# Tuning a nanobody against a Dolichospermum DUF6883 protein

The target is a DUF6883 domain-containing protein from Dolichospermum, possibly one domain of it, and the binder is a nanobody.

Target: YISVMTIPSNLVIQDAKITKYLLVYQPKSDKSGYLALAGYNLYNWEILKSDIIKAVEGSEIADVTPTGYGTQFTVKNQWHGPNGRLLRVITIWQQGQ

Starting design: QVQLVESGGGLVQAGGSLRLSCAASGSIDYIGRVGWYRQAPGKERELVAAITIAGRTDYADSVKGRFTISRDNAKNTVYLQMNSLKPEDTAVYYCNFRRESLFPDDDGDIDYWGKGTPVTVSS

This is the structural model for those sequences.
Amino acid sequence: YISVMTIPSNLVIQDAKITKYLLVYQPKSDKSGYLALAGYNLYNWEILKSDIIKAVEGSEIADVTPTGYGTQFTVKNQWHGPNGRLLRVITIWQQGQ
Amino acid sequence: QVQLVESGGGLVQAGGSLRLSCAASGSIDYIGRVGWYRQAPGKERELVAAITIAGRTDYADSVKGRFTISRDNAKNTVYLQMNSLKPEDTAVYYCNFRRESLFPDDDGDIDYWGKGTPVTVSS
Repeated sequence: YISVMTIPSNLVIQDAKITKYLLVYQPKSDKSGYLALAGYNLYNWEILKSDIIKAVEGSEIADVTPTGYGTQFTVKNQWHGPNGRLLRVITIWQQGQ
Repeated sequence: QVQLVESGGGLVQAGGSLRLSCAASGSIDYIGRVGWYRQAPGKERELVAAITIAGRTDYADSVKGRFTISRDNAKNTVYLQMNSLKPEDTAVYYCNFRRESLFPDDDGDIDYWGKGTPVTVSS
């Protein structure tokens, strides 16, 4: 049996979200250390962008929540990074009205 | 609904040891960082120790060499071994589990907090 609910296909990630936040050390909520374990860094940041989009487009939606500005989608993802390490991450997406 | 339950606190003499445990009741997926914080009366809550899913640890300077954090991901449980306890370690100890997300910035990260377990170190 396959009952598949997928998110919309034209996902957008602002480049600065990757190059200024995800792959840069943060004192409180650092994502860069976890991503580095899978082989992501500022040199290959475009690969991270591509891998996130590919992983999300094939994934099932875990939660759909109305917001004042549209709809928020929570997606549970897993994929292998450039060095083969399995990543398990949640991505959250906003779809406008 | 997720609740965190701390145990292992209590009264101990200086130089003694305690082992704190914190277990999640309920399903917690994608926990990236777990840790222990403490708050003494009249003071702000401060980080004691944290451990990432990759096993990297971070300790407050005041506890380095005396405290050891560990986690059991299969049981959704974090532990804090506290050795060579000092009166300055007296506080309420809180466990923290963080469900991490990549987007938006850090709005999707969810912190789960325990109710706290008192630790008193007598001189």

Numbering runs sequentially along each chain, not by an antibody scheme. All structures and binding changes here are computed, and none is confirmed by measurement.

The binder's CDR3 lies along the target strand that includes I90 and I92. Its L102 and F103 reach a hydrophobic patch around target L22 and I52, while D105 and D109 pair with target K17 and K31. In CDR1, Y30 rests on the same strand, and CDR2 meets a target helix at Y34 and L37. Each candidate is built from the template, the best design so far, and compared with it.

## 1. Positions 99 and 101

The swaps, both in CDR3, are R to K at position 99 and S to F at position 101. Both old residues touch target I90, and S101 also meets target I92 and hydrogen-bonds through its backbone to target K31. Applied to the template, the pair is predicted to disfavor binding, so it is dropped. No reliable pose emerges. A phenyl ring may crowd the strand, though neither swap is isolated.

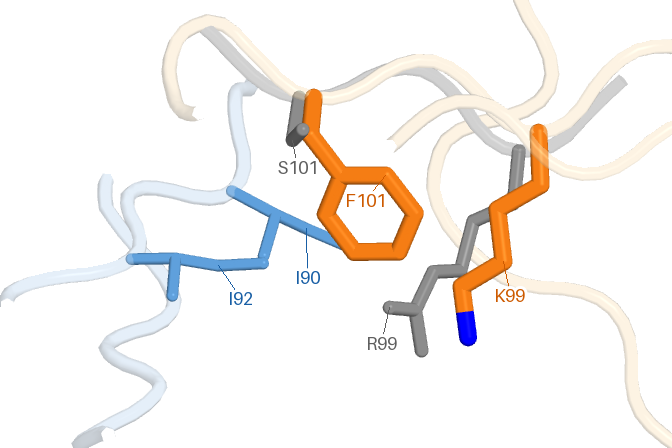
R to K at position 99 and S to F at position 101 near target I90 and I92, with old side chains gray, new ones orange and target residues blue. Each close-up shows one of several predicted models, with close polar atoms joined by dashes; the discussion ignores those that don't recur across predictions.

## 2. Positions 98 and 102

This candidate takes R to L at position 98 and L to Q at position 102. R98 hydrogen-bonds to the backbone of target K28, and L102 nestles against target L22, I52, V89 and T91. The predicted result is a regression from the template. The pose is uncertain, but leucine cannot make arginine's side-chain hydrogen bond, and glutamine probably suits the oily patch poorly.

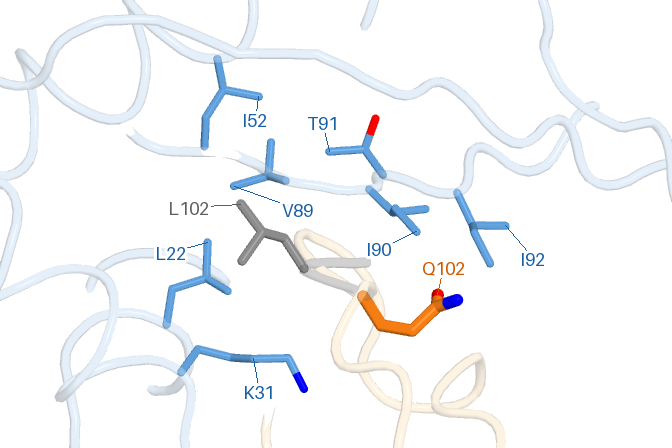
L to Q at position 102 among target L22, I52, V89 and T91.

## 3. Positions 53 and 54

In CDR2, the swaps are I to V at position 53 and A to V at position 54, where the old residues touch target Y34 and L37 respectively. The pair likely favors complex formation, and the candidate becomes the template. V53 keeps Y34, while V54 covers target G33 as well as L37. Valine may fill space over the glycine that alanine leaves open, although the credit cannot be divided.

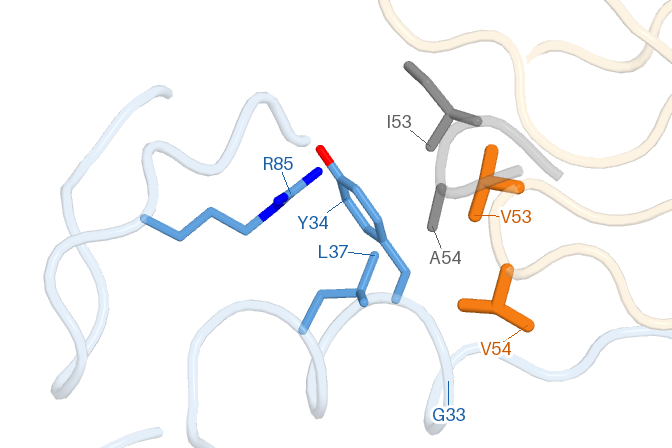
I to V at position 53 and A to V at position 54 beside target G33, Y34 and L37.

## 4. Position 99

The swap is R to V at position 99, where arginine leans on target I90. With it, the binder is predicted to hold the target more firmly, and V99 is carried forward. Valine still meets I90, but the pose shifts. In CDR1, S27 gains target R88, D29 forms a salt bridge with target R85, and I31 reaches target K31, while binder D109 loses its hydrogen bond to target S29. Removing a long, positive side chain may let the binder settle against this basic surface.

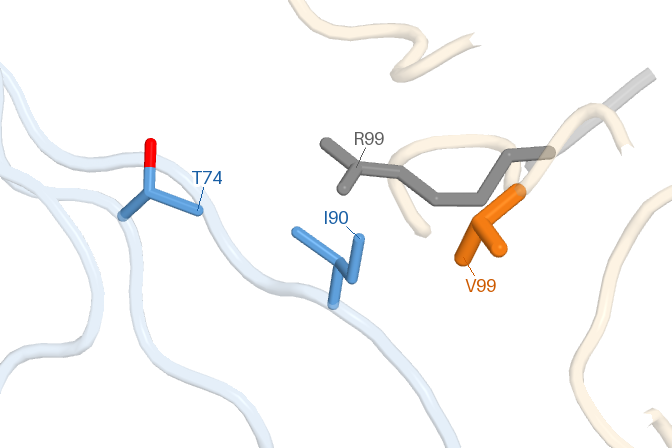
R to V at position 99 near target T74 and I90.

## 5. Position 31

Next comes I to T at position 31, whose isoleucine lies against target K31 and Y34. Of the two designs, the better predicted binder is the template. Threonine touches the same residues, so its contacts alone do not explain the loss. A shorter side chain probably buries less nonpolar surface.

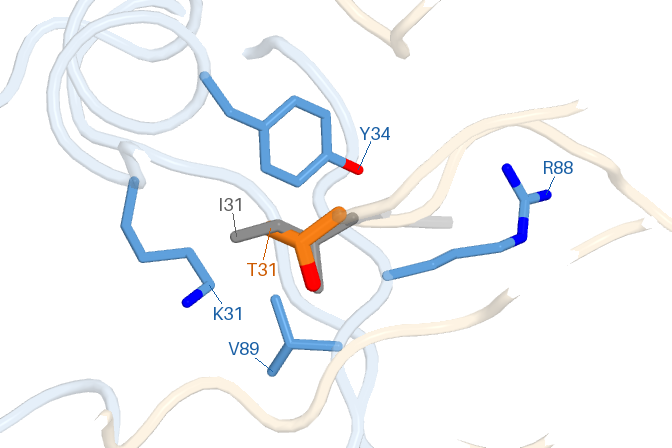
I to T at position 31 beside target K31 and Y34.

## 6. Positions 101 and 107

The swaps are S to T at position 101 and D to S at position 107. S101 touches target I92 and bonds through its backbone to target K31, while D107 only grazes target Q72. Applied to the template, they favor binding in the prediction, and both are kept. T101 adds target I90, and S107 has no lasting contact. Binder F103 gains target I52 and a backbone hydrogen bond to I92, and binder D106 pairs with target K28. Threonine's methyl group may help seat the loop, but either swap could be responsible.

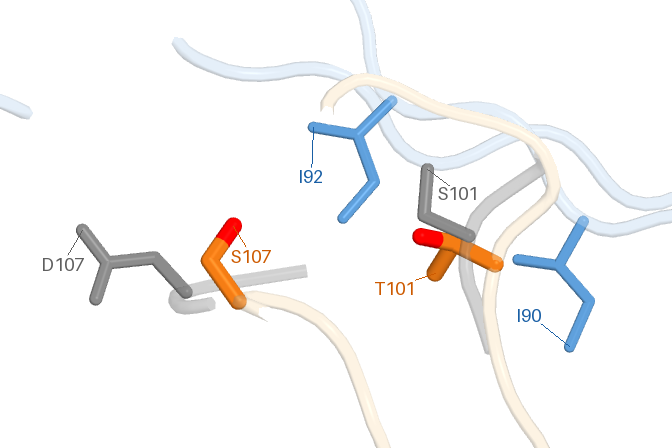
S to T at position 101, from the candidate also carrying D to S at position 107, with target I90 and I92.

## 7. Positions 29 and 106

This candidate has D to V at position 29 and D to Q at position 106. D29 forms salt bridges with target R85 and R88, and D106 pairs with target K28 and hydrogen-bonds to target S29. The computed outcome is a large regression. No dependable pose is found, plausibly because neutral side chains cannot replace those charge pairs.

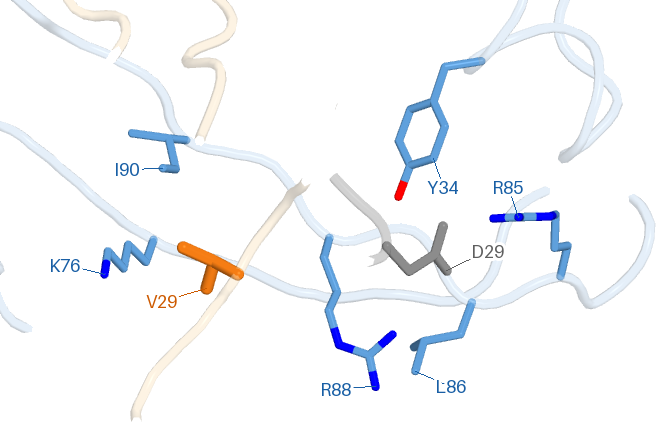
D to V at position 29, laid onto the template's pose, near target Y34, R85 and R88.

## 8. Positions 53 and 105

Here the swaps are V to I at position 53 and D to N at position 105. The old residues rest on target Y34 and Y21 respectively. Together the swaps are expected to disfavor complex formation strongly. I53 retains Y34, but N105 merely brushes target K17. The binder's F103 backbone bond and D106 salt bridge both disappear, suggesting that CDR3 sits less well.

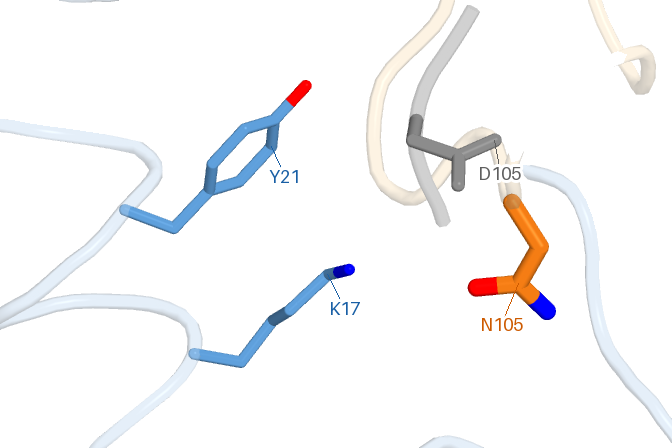
D to N at position 105 near target K17 and Y21.

## 9. Positions 30 and 99

The swaps are Y to R at position 30 and V to L at position 99. Y30 covers target R88 and I90, and V99 now only skims I90. With these, the modelled binder holds the target much less firmly. L99 reaches I90, but R30 loses it and keeps only R88. Setting one arginine against another may be costly, as may the added length at 99.

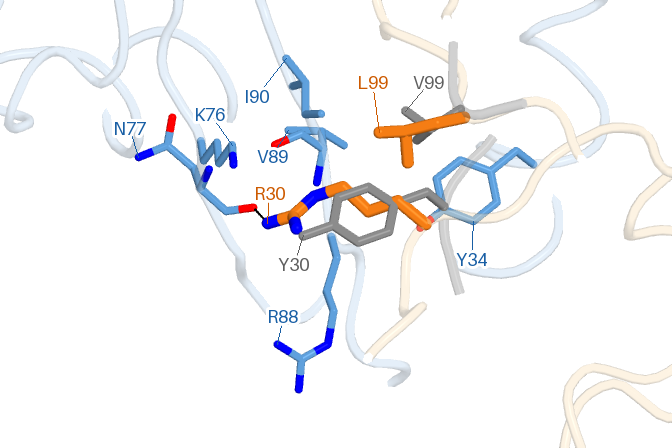
Y to R at position 30 and V to L at position 99 near target R88, V89 and I90.

## 10. Position 102

The swap is L to D at position 102. Leucine sits among target L22, L35, I52, V89 and T91, with a backbone hydrogen bond to target I90. Of the two designs, the template is by far the better predicted binder. The candidate has no trustworthy pose. Burying a carboxylate in this hydrophobic pocket would probably cost water contacts that nothing repays.

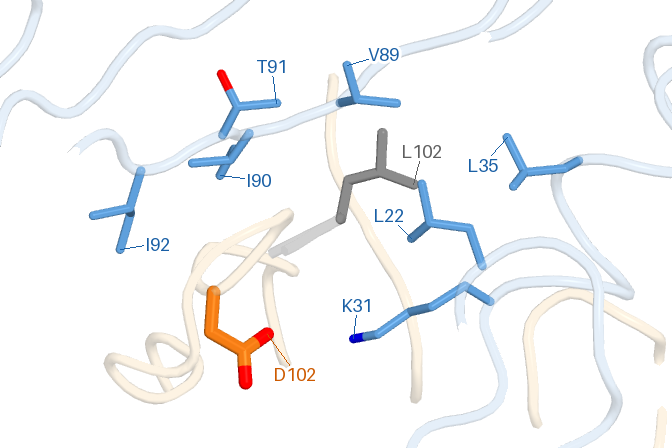
L to D at position 102, laid onto the template's pose, among target L22, L35 and V89.

## 11. Positions 100 and 104

This candidate takes E to Q at position 100 and P to L at position 104. E100 touches target S29 and forms a salt bridge with target K31, and P104 rests on target I92. Applied to the template, the swaps are predicted to disfavor binding sharply. Q100 moves to target Y34, L104 hardly meets I92, and binder F103 loses its backbone bond. The missing charge and the loss of proline's rigidity may both matter.

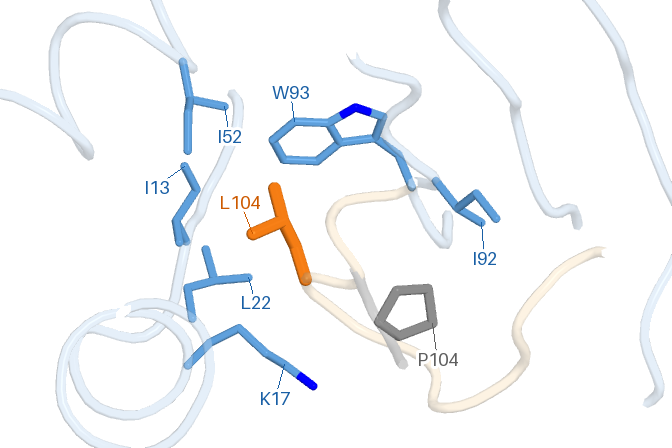
P to L at position 104 near target I92 and W93.

## 12. Positions 30 and 102

The swaps are Y to W at position 30, over target R88 and I90, and L to W at position 102, in the hydrophobic pocket. The prediction is a steep regression from the template. Yet both tryptophans reach further, W30 to target K76, N77 and Q78, and W102 to target K31 and W79. Meanwhile, binder D29 loses target Y34 and R85, though it gains K76. The large rings may displace CDR1, and touching more residues need not mean fitting better.

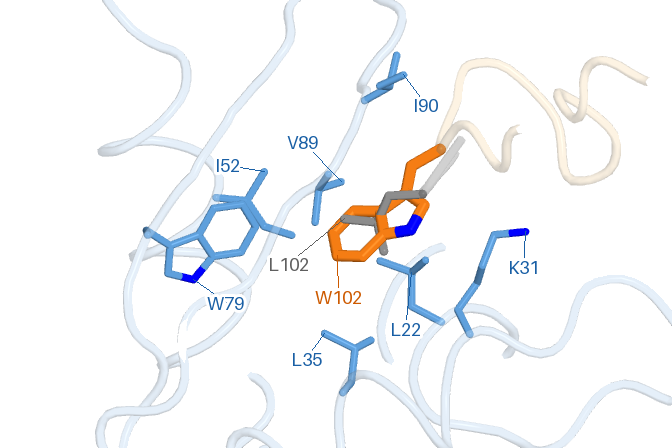
L to W at position 102 among target L22, L35, I52 and W79.

## 13. Position 103

The swap is F to V at position 103. Phenylalanine contacts target L22, I52, T91 and W93, and its backbone bonds to target I92. The swap likely disfavors complex formation by a wide margin. Valine keeps only W93, and binder D106 loses its salt bridge. The smaller side chain appears unable to span the patch.

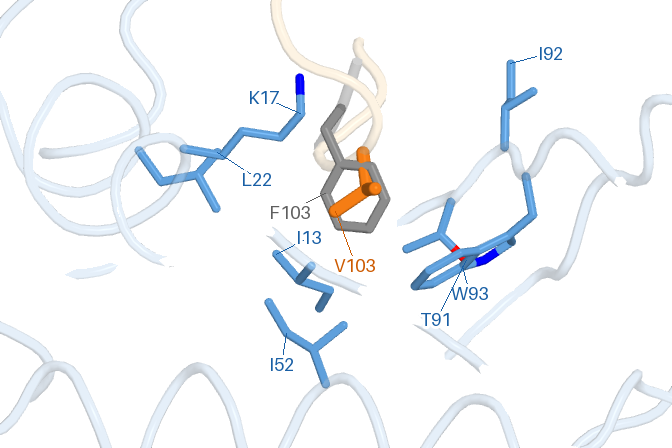
F to V at position 103 among target L22, I52, T91 and W93.

## 14. Position 31

This candidate has I to V at position 31, where isoleucine meets target K31 and Y34. With valine, the binder is expected to hold the target far less firmly. V31 makes no stable contact, and binder D29 loses target R85. As with threonine, isoleucine's extra reach seems to be missed, though it is unclear why valine loses contacts that threonine keeps.

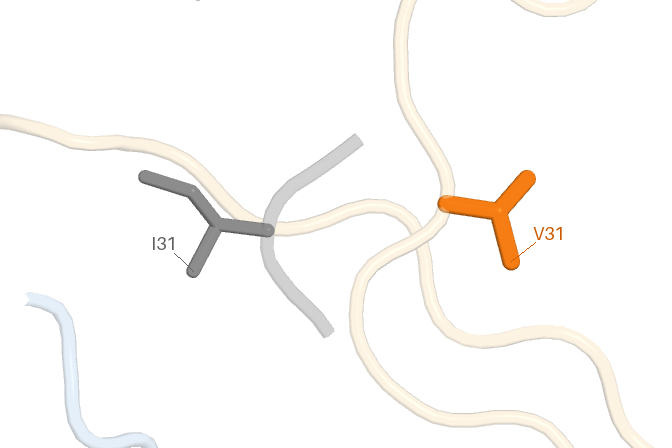
I to V at position 31, with the template laid onto the new pose and no target residue close enough to draw.

## 15. Positions 53 and 104

The swaps are V to E at position 53 and P to E at position 104, where the old residues touch target Y34 and I92 respectively. Of the two designs, the prediction greatly prefers the template. E53 stays on Y34, while E104 leaves I92 and bonds through its backbone to target K31. Binder F103 again loses its backbone bond, hinting that proline helps shape the loop.

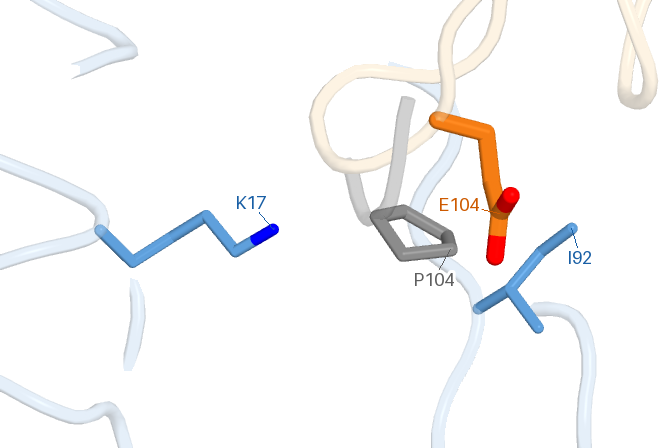
P to E at position 104 near target K17 and I92.

## 16. Positions 99 and 101

Here V to R at position 99 and T to S at position 101 restore the starting residues. V99 skims target I90, and T101 touches target I90 and I92. Applied to the template, the swaps heavily disfavor predicted binding. Local contacts persist, but binder S27 and D29 lose target R88 and R85. Those contacts arrived with V99, so arginine may shift how the whole binder sits.

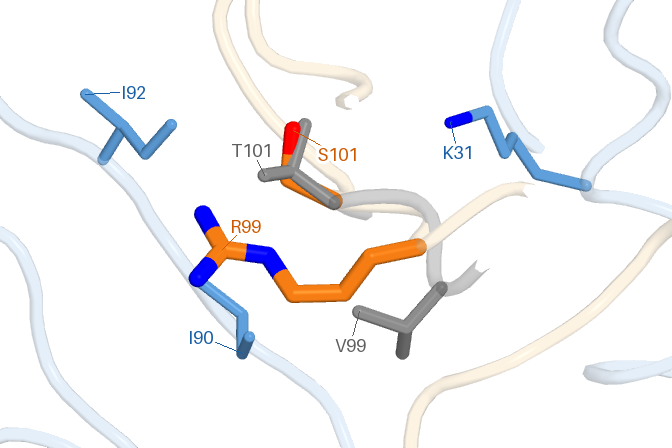
V to R at position 99 and T to S at position 101 near target K31, I90 and I92.

## 17. Positions 31 and 102

This candidate combines I to R at position 31, against target K31 and Y34, with L to V at position 102, in the pocket. The computed result is a major regression. No convincing pose forms. Arginine may repel target K31, and valine may underfill the pocket.

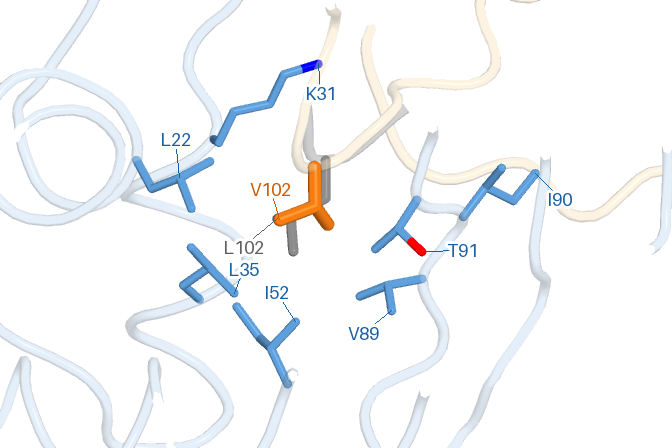
L to V at position 102 among target L22, L35, I52 and V89.

## 18. Positions 29 and 54

The swaps are D to K at position 29 and V to S at position 54. D29 pairs with target R85 and R88, and V54 covers target G33 and L37. The pair likely disfavors complex formation severely. The pose moves, K29 scarcely reaches R88, S54 keeps only L37, and binder I31 loses its contacts. Charge reversal beside the arginines is a plausible cause, though serine may contribute.

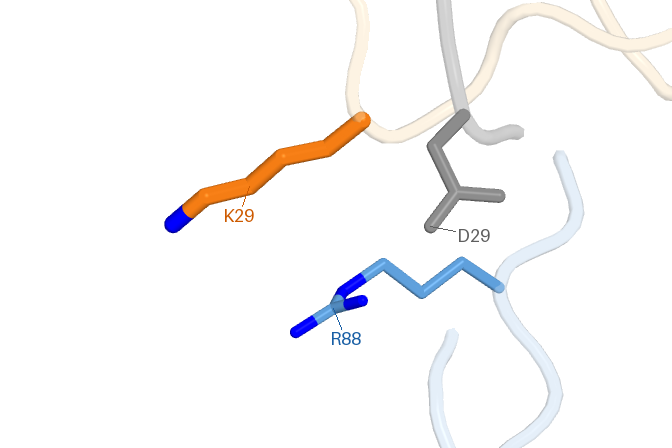
D to K at position 29 near target R88, with the template laid onto the new pose.

## 19. Positions 53 and 103

The swaps are V to F at position 53, on target Y34, and F to H at position 103, on the patch around target L22 and W93. With them, the binder is predicted to hold the target much less firmly. The pose cannot be placed with confidence. Histidine may be too polar for the patch, or phenylalanine too bulky at 53.

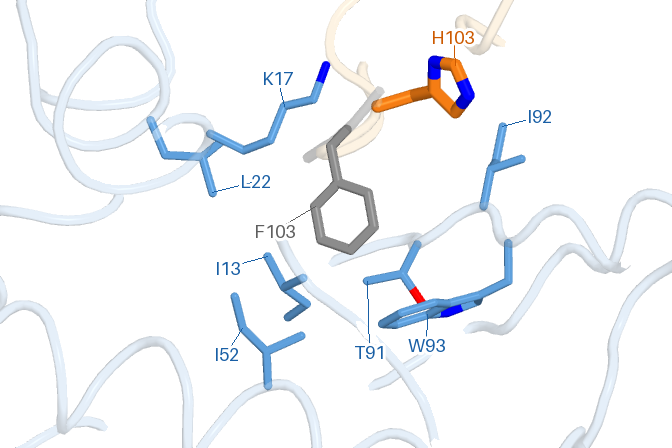
F to H at position 103 among target L22, I52, T91 and W93.

## What this target wants

The best design is candidate 6, which carries V53, V54, V99, T101 and S107. Its predicted binding is far better than the start's, and its modelled interface is moderately confident.

Final design: QVQLVESGGGLVQAGGSLRLSCAASGSIDYIGRVGWYRQAPGKERELVAAITVVGRTDYADSVKGRFTISRDNAKNTVYLQMNSLKPEDTAVYYCNFRVETLFPDDSGDIDYWGKGTPVTVSS

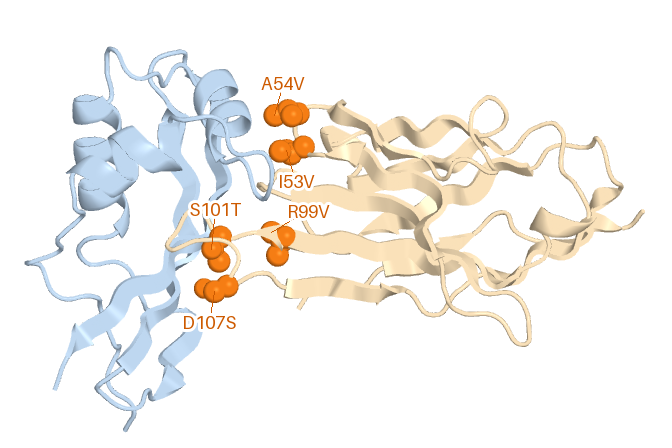
The whole final complex, with the target pale blue, the binder pale orange and side chains that differ from the start as orange spheres.

The predictions favor a hydrophobic CDR3 core, with leucine at 102 and phenylalanine at 103 filling the patch around target L22 and I52 while their backbones bond to the target strand. Isoleucine is preferred at binder position 31, and valine over arginine at 99. Single swaps support these choices.

Evidence from paired swaps is less direct. It favors threonine at binder position 101, proline at 104, tyrosine at 30 and compact valines at 53 and 54. It also favors acidic side chains at 29, 100 and 106, facing the target's R85 and R88, K31 and K28 respectively, and keeping aspartate at 105.

The predictions argue against putting charge or polarity into the hydrophobic patch, shortening the side chains at binder positions 31 and 103, placing positive residues against the target's arginines and lysines, and adding bulk merely to gain contacts.